# Mutations in a minibinder against a pentatricopeptide repeat-containing protein

The target is a pentatricopeptide repeat-containing protein from Mesangiospermae.

Target sequence: MEVEHVKPVEIIMVSLLSSCAHLGAFDMGNWIHTYVKRHNLKIDVYLGNALIDMYCKCGSIESALDVFRGLPTQNVFCWSSIIVGLGMYSYRKEEIDIFLKMKDQGMKPDRVTFIGLLCG

Starting binder sequence: PLRYLLRRVMSMNTSYLLALLERLREASDEGADEEERPEFFDEFERAMDESVETVRALERLVEEEERN

A model of the two together, with the target as the first chain:
């Protein structure tokens, strides 16, 4: 039996975070992040990726990295998201460093990762 | 079925919260006073709390229905 369910509350949070990312609404996105923490909601990979994307698109790469480091595990999607975000804001040296760390940990970059490296 | 109701409630809550988010953004763009900013976040927090509570309650009922 698989236990990989996305809870309805997470779906709502991810929808709001996607809107914040699209609009560049850093203050509201950060408020949602704080709400999640105050109410002891689990930040899994699904919610974590939404937070990473929101912070990257709002120009706070440091906050995105803090979320990334705080996840209980970092899967391929987490690494992809950070690499794409770093490339989007032209942090090219940092992007390459993270890509090399991804490979050193035995993670296999996916198509999205390579697109992020090329299109920055 | 209760799962259908859950999906409808999730959609309604999301739309309502997105509308509040847009109101808060519009208020900020129009130069709302610093004293008004805490009130906007308080309103959003109350709406968020209510949405989370409702969705969790329905989720439990859906799980019970599907077990039987």
């Amino acid at each position: 039996m698989e236990v990989e369910h996305v809870k309805p509350v997470e779906i709502i949070m991810v929808s709001l975070l996607s809107s914040c990312a699209h609009l560049g609404a850093f203050d509201m996105g950060n408020w949602i992040h704080t709400y999640v923490k105050r109410h002891n909601l689990k930040i899994d990979v699904y919610l974590g990726n939404a937070l990473i994307d929101m912070y990257c698109k709002c120009g706070s790469i440091e906050s995105a990295l803090d979320v990334f480091r705080g996840l209980p595990t970092q899967n391929v999607f987490c690494w992809s998201s950070i690499i794409v975000g770093l490339g989007m804001y032209s942090y090219r040296k940092e992007e390459i460093d993270i890509f090399l760390k991804m490979k050193d940990q035995g993670m296999k970059p996916d198509r999205v990762t390579f697109i992020g490296l090329l299109c920055g | 079925p209760l799962r259908y109701l859950l999906r409808r409630v999730m959609s309604m809550n999301t739309s309502y919260l997105l509308a509040l988010l847009e109101r808060l953004r519009e208020a900020s763009d129009e130069g709302a006073d610093e004293e008004e900013r805490p009130e906007f976040f308080d309103e959003f927090e109350r709406a968020m709390d209510e949405s989370v509570e409702t969705v969790r309650a329905l989720e439990r009922l859906v799980e019970e229905e599907e077990r039987n």

All structures and binding outcomes described here are computed predictions, not measurements.

## Contacts around target Met28 and Trp31

The first variant changes binder leucine 21 to methionine and aspartate 49 to isoleucine, and its computed binding is far weaker than that of the starting design. Originally, Leu21 rests against target Cys20 and Met28, while Asp49 hydrogen-bonds to target Tyr35. An isoleucine side chain cannot make that bond, but the variant has no reliable modelled position, so neither mutation can be singled out. The starting design remains the parent sequence.

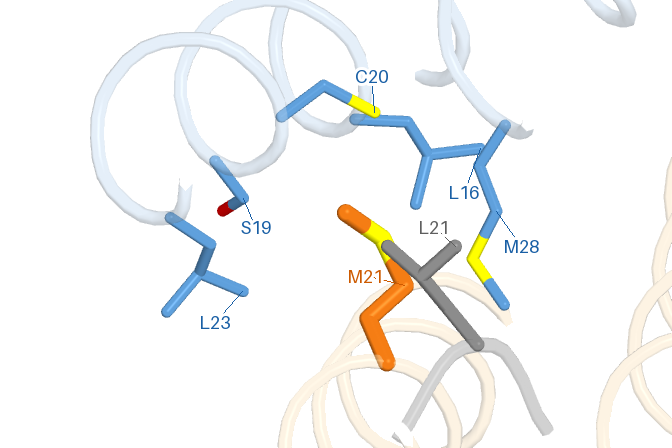
Binder leucine 21 to methionine near target Cys20 and Met28, with the old side chain gray, the new one orange and target residues blue. These views use one predicted model apiece and draw its polar contacts as dashes; the text goes by what most predictions agree on, which may be fewer bonds.

Against the parent sequence, the variant with binder leucine 24 to tyrosine and valine 55 to alanine roughly ties on predicted affinity. Tyr24 keeps the contact with target Met28, and Ala55 meets target Val9 as well as Pro8. Binder Met10 shifts from target Ile11 to Ile12, while binder Leu58 and Glu59 gain target Pro8 and Lys7, respectively. These adjustments may offset the smaller side chain at 55. Neither mutation is kept.

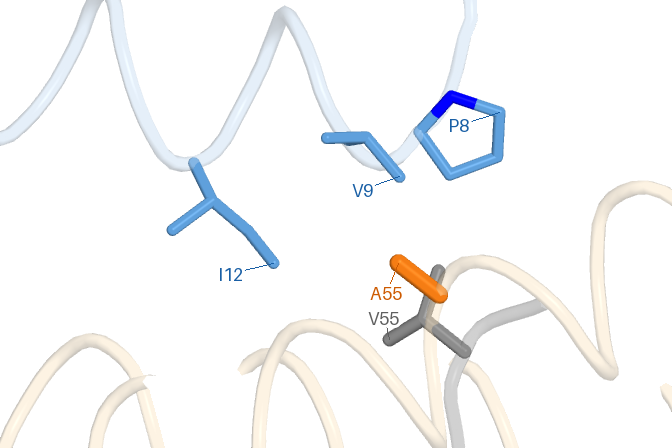
Binder valine 55 to alanine, with target Pro8, Val9 and Ile12.

With binder phenylalanine 41 to tyrosine and valine 55 to tyrosine, the predicted grip on the target loosens sharply. In the parent sequence, Phe41 lies against target Met28 and Trp31, and Val55 against target Pro8. The first mutation adds only a hydroxyl, whereas the second puts a large ring in place of a compact side chain. Crowding near target Pro8 is plausible, though no dependable complex is available to confirm it. Both are dropped.

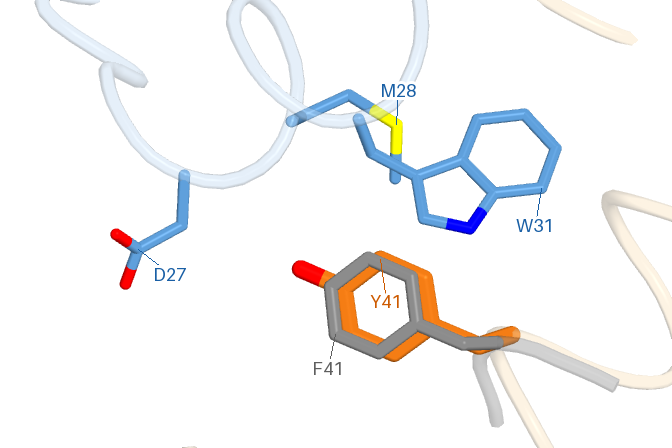
Binder phenylalanine 41 to tyrosine, with target Asp27, Met28 and Trp31.

The variant combining binder leucine 24 to methionine, phenylalanine 41 to histidine and phenylalanine 44 to leucine is predicted to bind about as well as the parent sequence. Met24 still meets target Met28. His41 and Leu44 both lose that residue, with Leu44 staying against target Trp31 and His41 only grazing it. The salt bridge from binder Arg37 to target Asp27 also disappears. New packing, including binder Arg25 on target Met28, may compensate. The parent sequence stands.

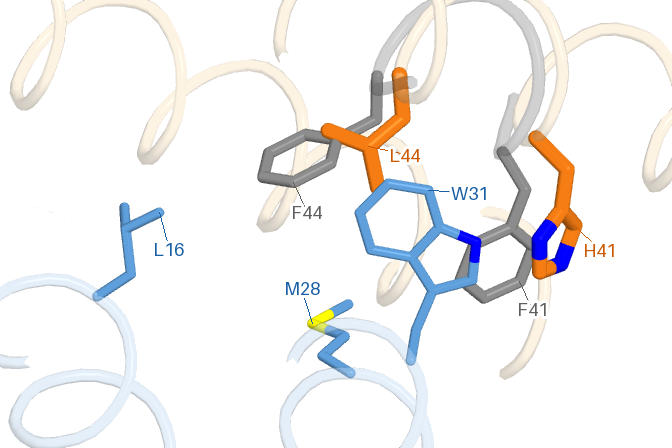
Binder phenylalanine 44 to leucine and phenylalanine 41 to histidine, with target Leu16, Met28 and Trp31.

Much weaker binding is computed for binder leucine 21 to valine, phenylalanine 41 to aspartate and glutamate 59 to lysine. The variant cannot be placed with confidence and is set aside. Valine shortens the side chain that reached target Cys20 and Met28, and lysine reverses a charge beside target Pro8. Aspartate may be especially costly, since it puts a charge where a ring covered target Met28 and Trp31.

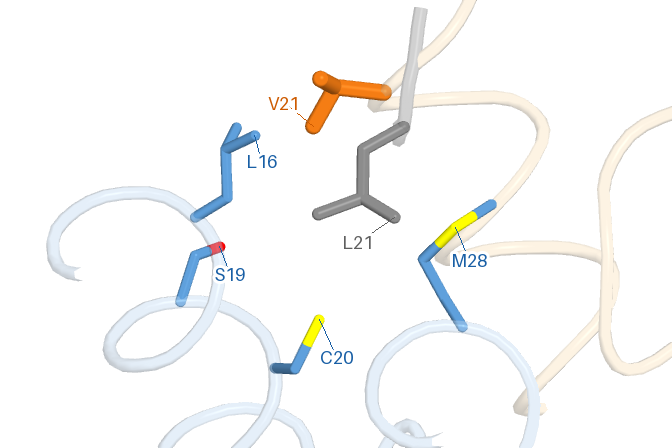
Binder leucine 21 to valine, laid onto the parent sequence's pose, with target Leu16, Cys20 and Met28.

A variant with binder arginine 25 to alanine, methionine 48 to leucine and valine 55 to alanine is about level with the parent sequence on predicted affinity. Ala25 only brushes target Leu23, where arginine packed, and Ala55 again meets target Pro8 and Val9. Leu48 holds target Met13, Trp31 and Tyr35 but gives up Leu16. Binder Leu17 also loses target Leu16, while binder Phe44 gains it, perhaps filling the gap. No mutation is carried forward.

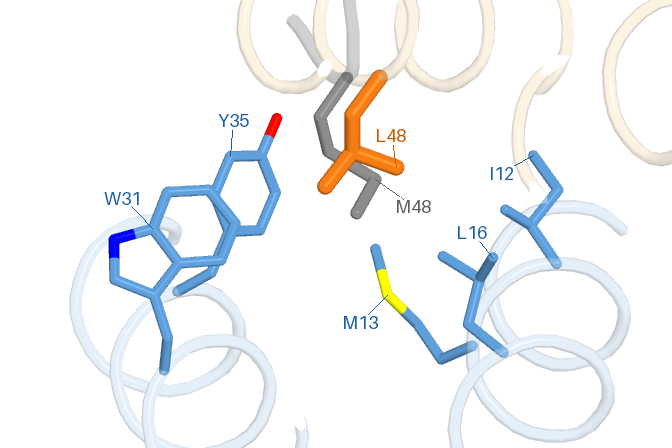
Binder methionine 48 to leucine, with target Met13, Leu16, Trp31 and Tyr35.

## The charged edge at target Asp27 and Arg38

The modelled grip loosens with binder leucine 21 to valine and glutamate 45 to proline, and both are discarded. Val21 reaches target Met28 but no longer Cys20. Pro45 stays on target Trp31 without the glutamate's salt bridge to target Arg38. Proline also lacks the backbone hydrogen that a helix needs, and a distortion of the second helix could explain why binder Phe41 leaves target Met28 and Trp31 and binder Arg37 leaves target Asp27.

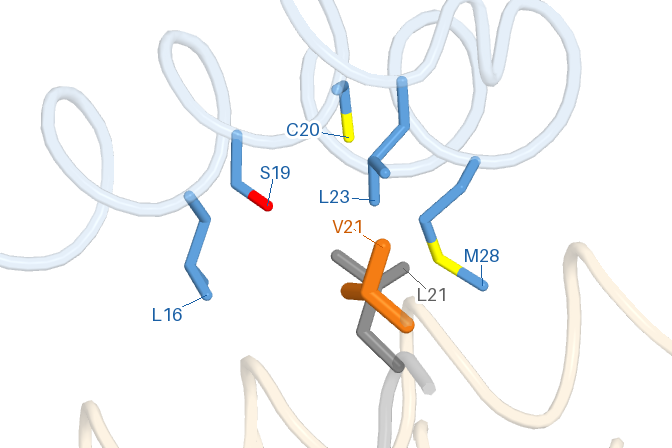
Binder leucine 21 to valine, with target Cys20, Leu23 and Met28.

Changing binder leucine 17 to glycine, arginine 37 to isoleucine and phenylalanine 40 to alanine gives a far worse predicted binder than the parent sequence. Glycine removes the side chain that lay on target Leu16 and tends to destabilize helices, while isoleucine cannot pair with target Asp27. Phe40 has no persistent target contact, so any effect there is probably indirect. No trustworthy complex emerges to separate these possibilities, and the variant is dropped.

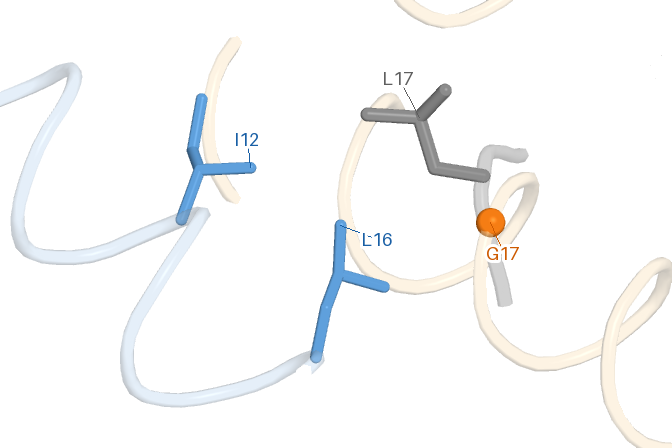
Binder leucine 17 to glycine, with target Ile12 and Leu16.

For binder leucine 6 to isoleucine, arginine 37 to methionine and phenylalanine 41 to methionine, computed binding is much weaker. Ile6 loses a marginal contact with target Pro8, Met37 loses the salt bridge to target Asp27, and Met41 preserves packing on target Met28 and Trp31. The contacts do not explain so large a drop, since an earlier variant loses the same bridge at no evident cost. The parent sequence is retained.

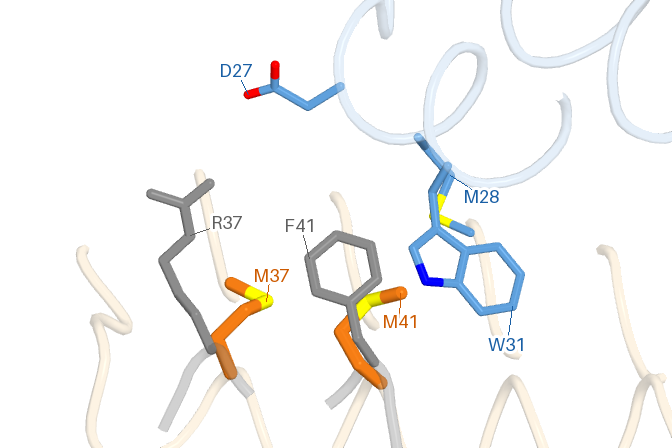
Binder phenylalanine 41 to methionine and arginine 37 to methionine, with target Asp27, Met28 and Trp31.

Against the parent sequence, the variant with binder glutamate 45 to methionine and arginine 56 to phenylalanine loses heavily on predicted affinity. Glu45 both leans on target Trp31 and pairs with target Arg38, and methionine could supply only the packing. Arg56 lightly touches target Val9 and Leu41, where a rigid ring may fit less easily. These explanations are tentative because the bound arrangement is unresolved. Neither mutation is kept.

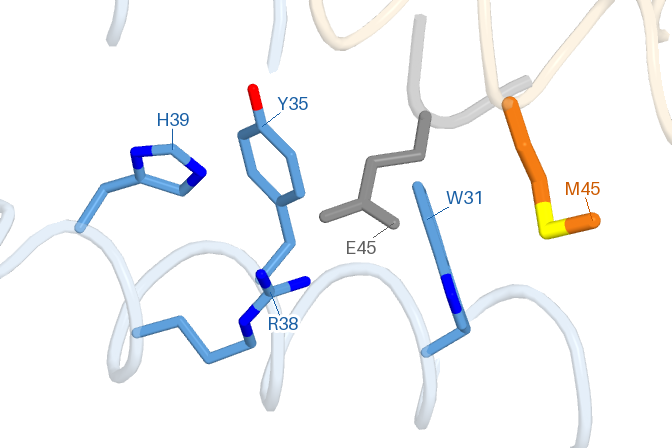
Binder glutamate 45 to methionine, with target Trp31, Tyr35 and Arg38.

The predicted grip slackens greatly with binder phenylalanine 41 to valine, glutamate 45 to leucine and methionine 48 to lysine. Valine offers less surface to target Met28 and Trp31, and leucine cannot pair with target Arg38. Lysine would carry a charge into the hydrophobic patch of target Met13, Leu16, Trp31 and Tyr35. Any of these could contribute, and the variant, which has no convincing placement, is rejected.

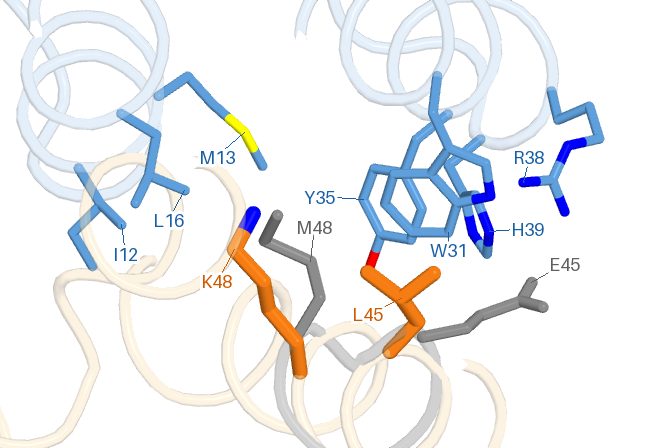
Binder methionine 48 to lysine and glutamate 45 to leucine, laid onto the parent sequence's pose, with target Met13, Trp31, Tyr35 and Arg38.

With binder arginine 37 to lysine and glutamate 59 to aspartate, the variant is expected to be about as good a binder as the parent sequence. Lys37 maintains the salt bridge to target Asp27, Asp59 still sits against target Pro8, and binder Arg56 settles onto target Val9. Conserving both the charges and the contacts probably accounts for the similar result. The parent sequence is unchanged.

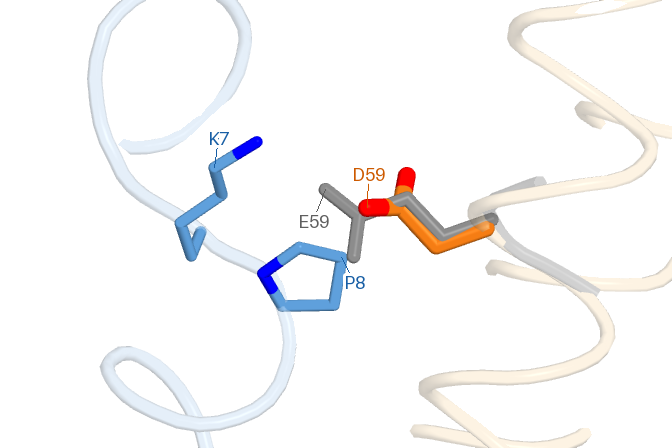
Binder glutamate 59 to aspartate, with target Lys7 and Pro8.

Weaker binding is computed for binder leucine 18 to histidine, glutamate 45 to arginine and methionine 48 to leucine. His18 keeps target Leu16 and adds hydrogen bonds to target Ser15 and Ser19, while Leu48 again gives up target Leu16. Arg45 stays on target Trp31 but brings a like charge toward target Arg38, ending that salt bridge. Binder Arg37 also loses target Asp27. The lost charge pairs may outweigh the new hydrogen bonds, and the variant is not kept.

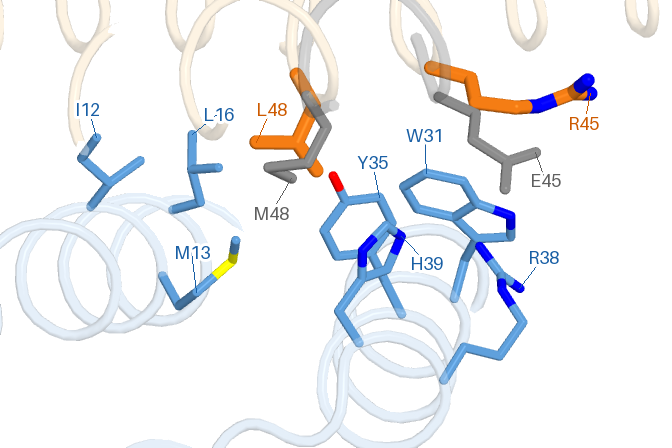
Binder methionine 48 to leucine and glutamate 45 to arginine, with target Leu16, Trp31, Tyr35 and Arg38.

## The nonpolar face from target Pro8 to Tyr35

Against the parent sequence, the variant with binder methionine 10 to threonine, phenylalanine 41 to tyrosine and valine 52 to isoleucine wins on predicted affinity. Thr10 retains target Pro8 and Ile11, and Tyr41 keeps target Trp31 but not Met28. Ile52, one carbon larger than valine, reaches target Met13 in addition to Val9 and Tyr35. Binder Leu6 now rests on target Pro8, and binder Phe44 trades target Met28 for Leu16.

Fuller packing at 52 is a plausible cause, although no mutation is tested alone. The result also suggests that Tyr55 was the likelier problem in the earlier double-tyrosine variant. All three mutations enter the parent sequence.

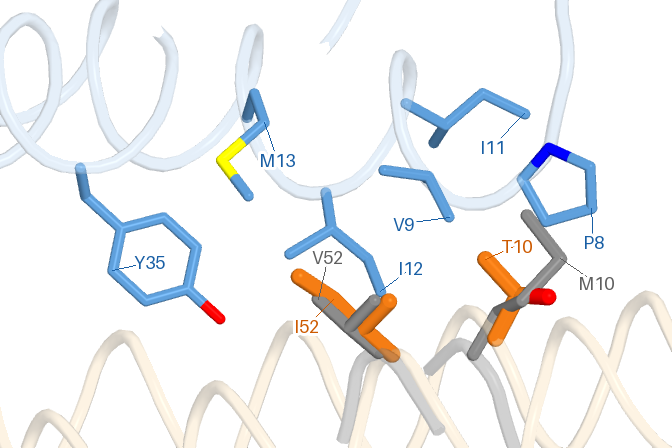
Binder valine 52 to isoleucine and methionine 10 to threonine, with target Pro8, Val9, Ile11, Met13 and Tyr35.

With binder tyrosine 41 to arginine and phenylalanine 44 to proline, the modelled grip is far looser than that of the new parent sequence. Both original rings lie against target Trp31, and Phe44 also covers target Leu16. Removing them while placing proline within the second helix probably disrupts both the packing and its support, though the prediction yields no reliable complex. Both mutations are dropped.

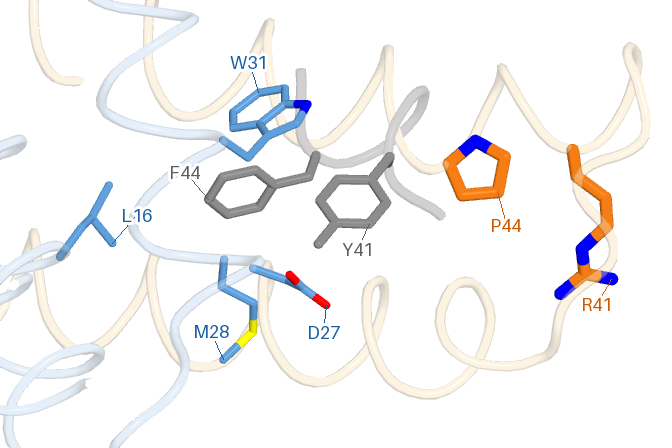
Binder phenylalanine 44 to proline and tyrosine 41 to arginine, laid onto the parent sequence's pose, with target Leu16 and Trp31.

Changing binder phenylalanine 40 to leucine and phenylalanine 44 to leucine gives a better predicted binder than the parent sequence. Position 40 has no lasting target contact before or after, and Leu44 keeps target Trp31 while releasing Leu16. The gains lie elsewhere: binder Leu21 against target Ile32, binder Met48 against target Trp31, and a backbone hydrogen bond between binder Asp49 and target Tyr35. The smaller side chains may let the helices seat more closely. Both mutations join the parent sequence.

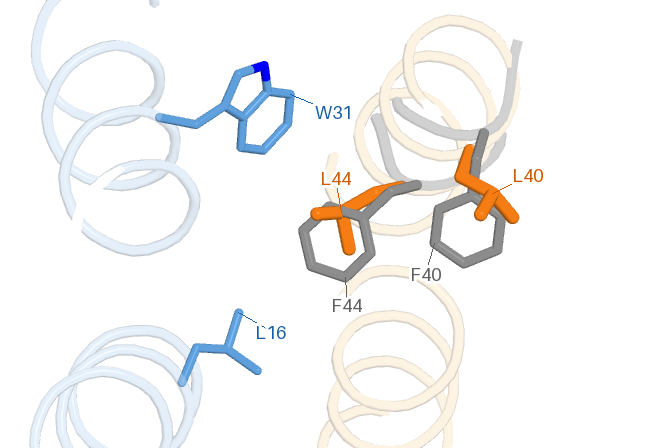
Binder phenylalanine 44 to leucine and phenylalanine 40 to leucine, with target Leu16 and Trp31.

For binder leucine 6 to alanine and arginine 25 to leucine, computed binding is far weaker. Leu25 preserves the arginine's contacts with target Leu23 and Met28, but Ala6 no longer reaches target Pro8. Binder Thr10 loses target Ile11 and binder Leu21 loses target Ile32, suggesting that the first helix sits less snugly. Either mutation could be responsible, and neither is kept.

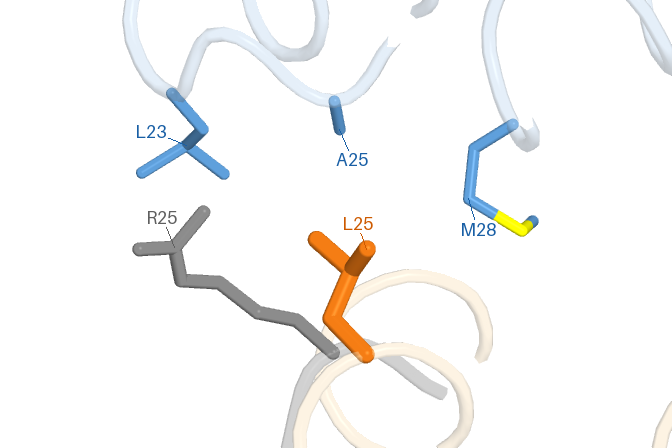
Binder arginine 25 to leucine, with target Leu23, Ala25 and Met28.

## The whole interface

The best design by predicted binding carries methionine 10 to threonine, phenylalanine 40 to leucine, phenylalanine 41 to tyrosine, phenylalanine 44 to leucine and valine 52 to isoleucine.

Final binder sequence: PLRYLLRRVTSMNTSYLLALLERLREASDEGADEEERPELYDELERAMDESIETVRALERLVEEEERN

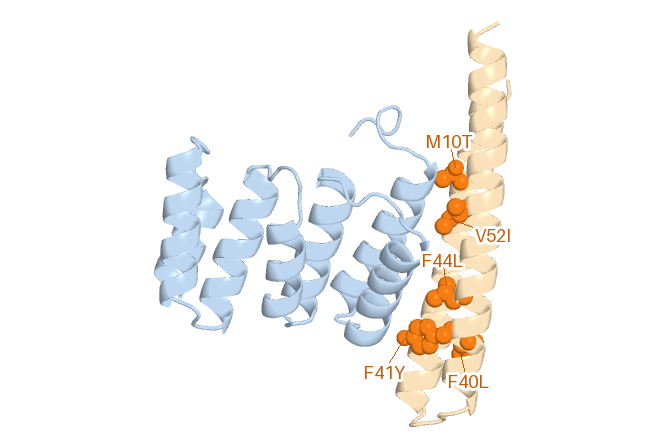
The final complex, with the target pale blue, the binder pale orange and side chains that differ from the start as orange spheres.

The predictions favor a largely hydrophobic face spread over both binder helices, although each preference is inferred from combined mutations. On the first helix, Leu6 and Thr10 meet target Pro8, Leu17 and Leu18 cover target Leu16, and Leu21, Leu24 and Arg25 surround target Met28. On the second, Tyr41 and Leu44 lie against target Trp31, while Met48 and Ile52 share target Met13 and Tyr35. Fit appears to matter more than bulk, since the favored design has a larger side chain at 52 but smaller ones at 40 and 44.

At the polar edge, the predictions favor keeping binder Glu45 opposite target Arg38, as every variant replacing it fares worse. Binder Asp49 supplies hydrogen bonds to target Tyr35 and His39. The salt bridge to target Asp27 appears dispensable and is not among the final contacts.

The changes to avoid, judging from the variants with weaker predicted binding, are proline or glycine within the binder helices, charged side chains at 41 or 48, large rings at 55 or 56, and shortening of the leucines at 6 or 21.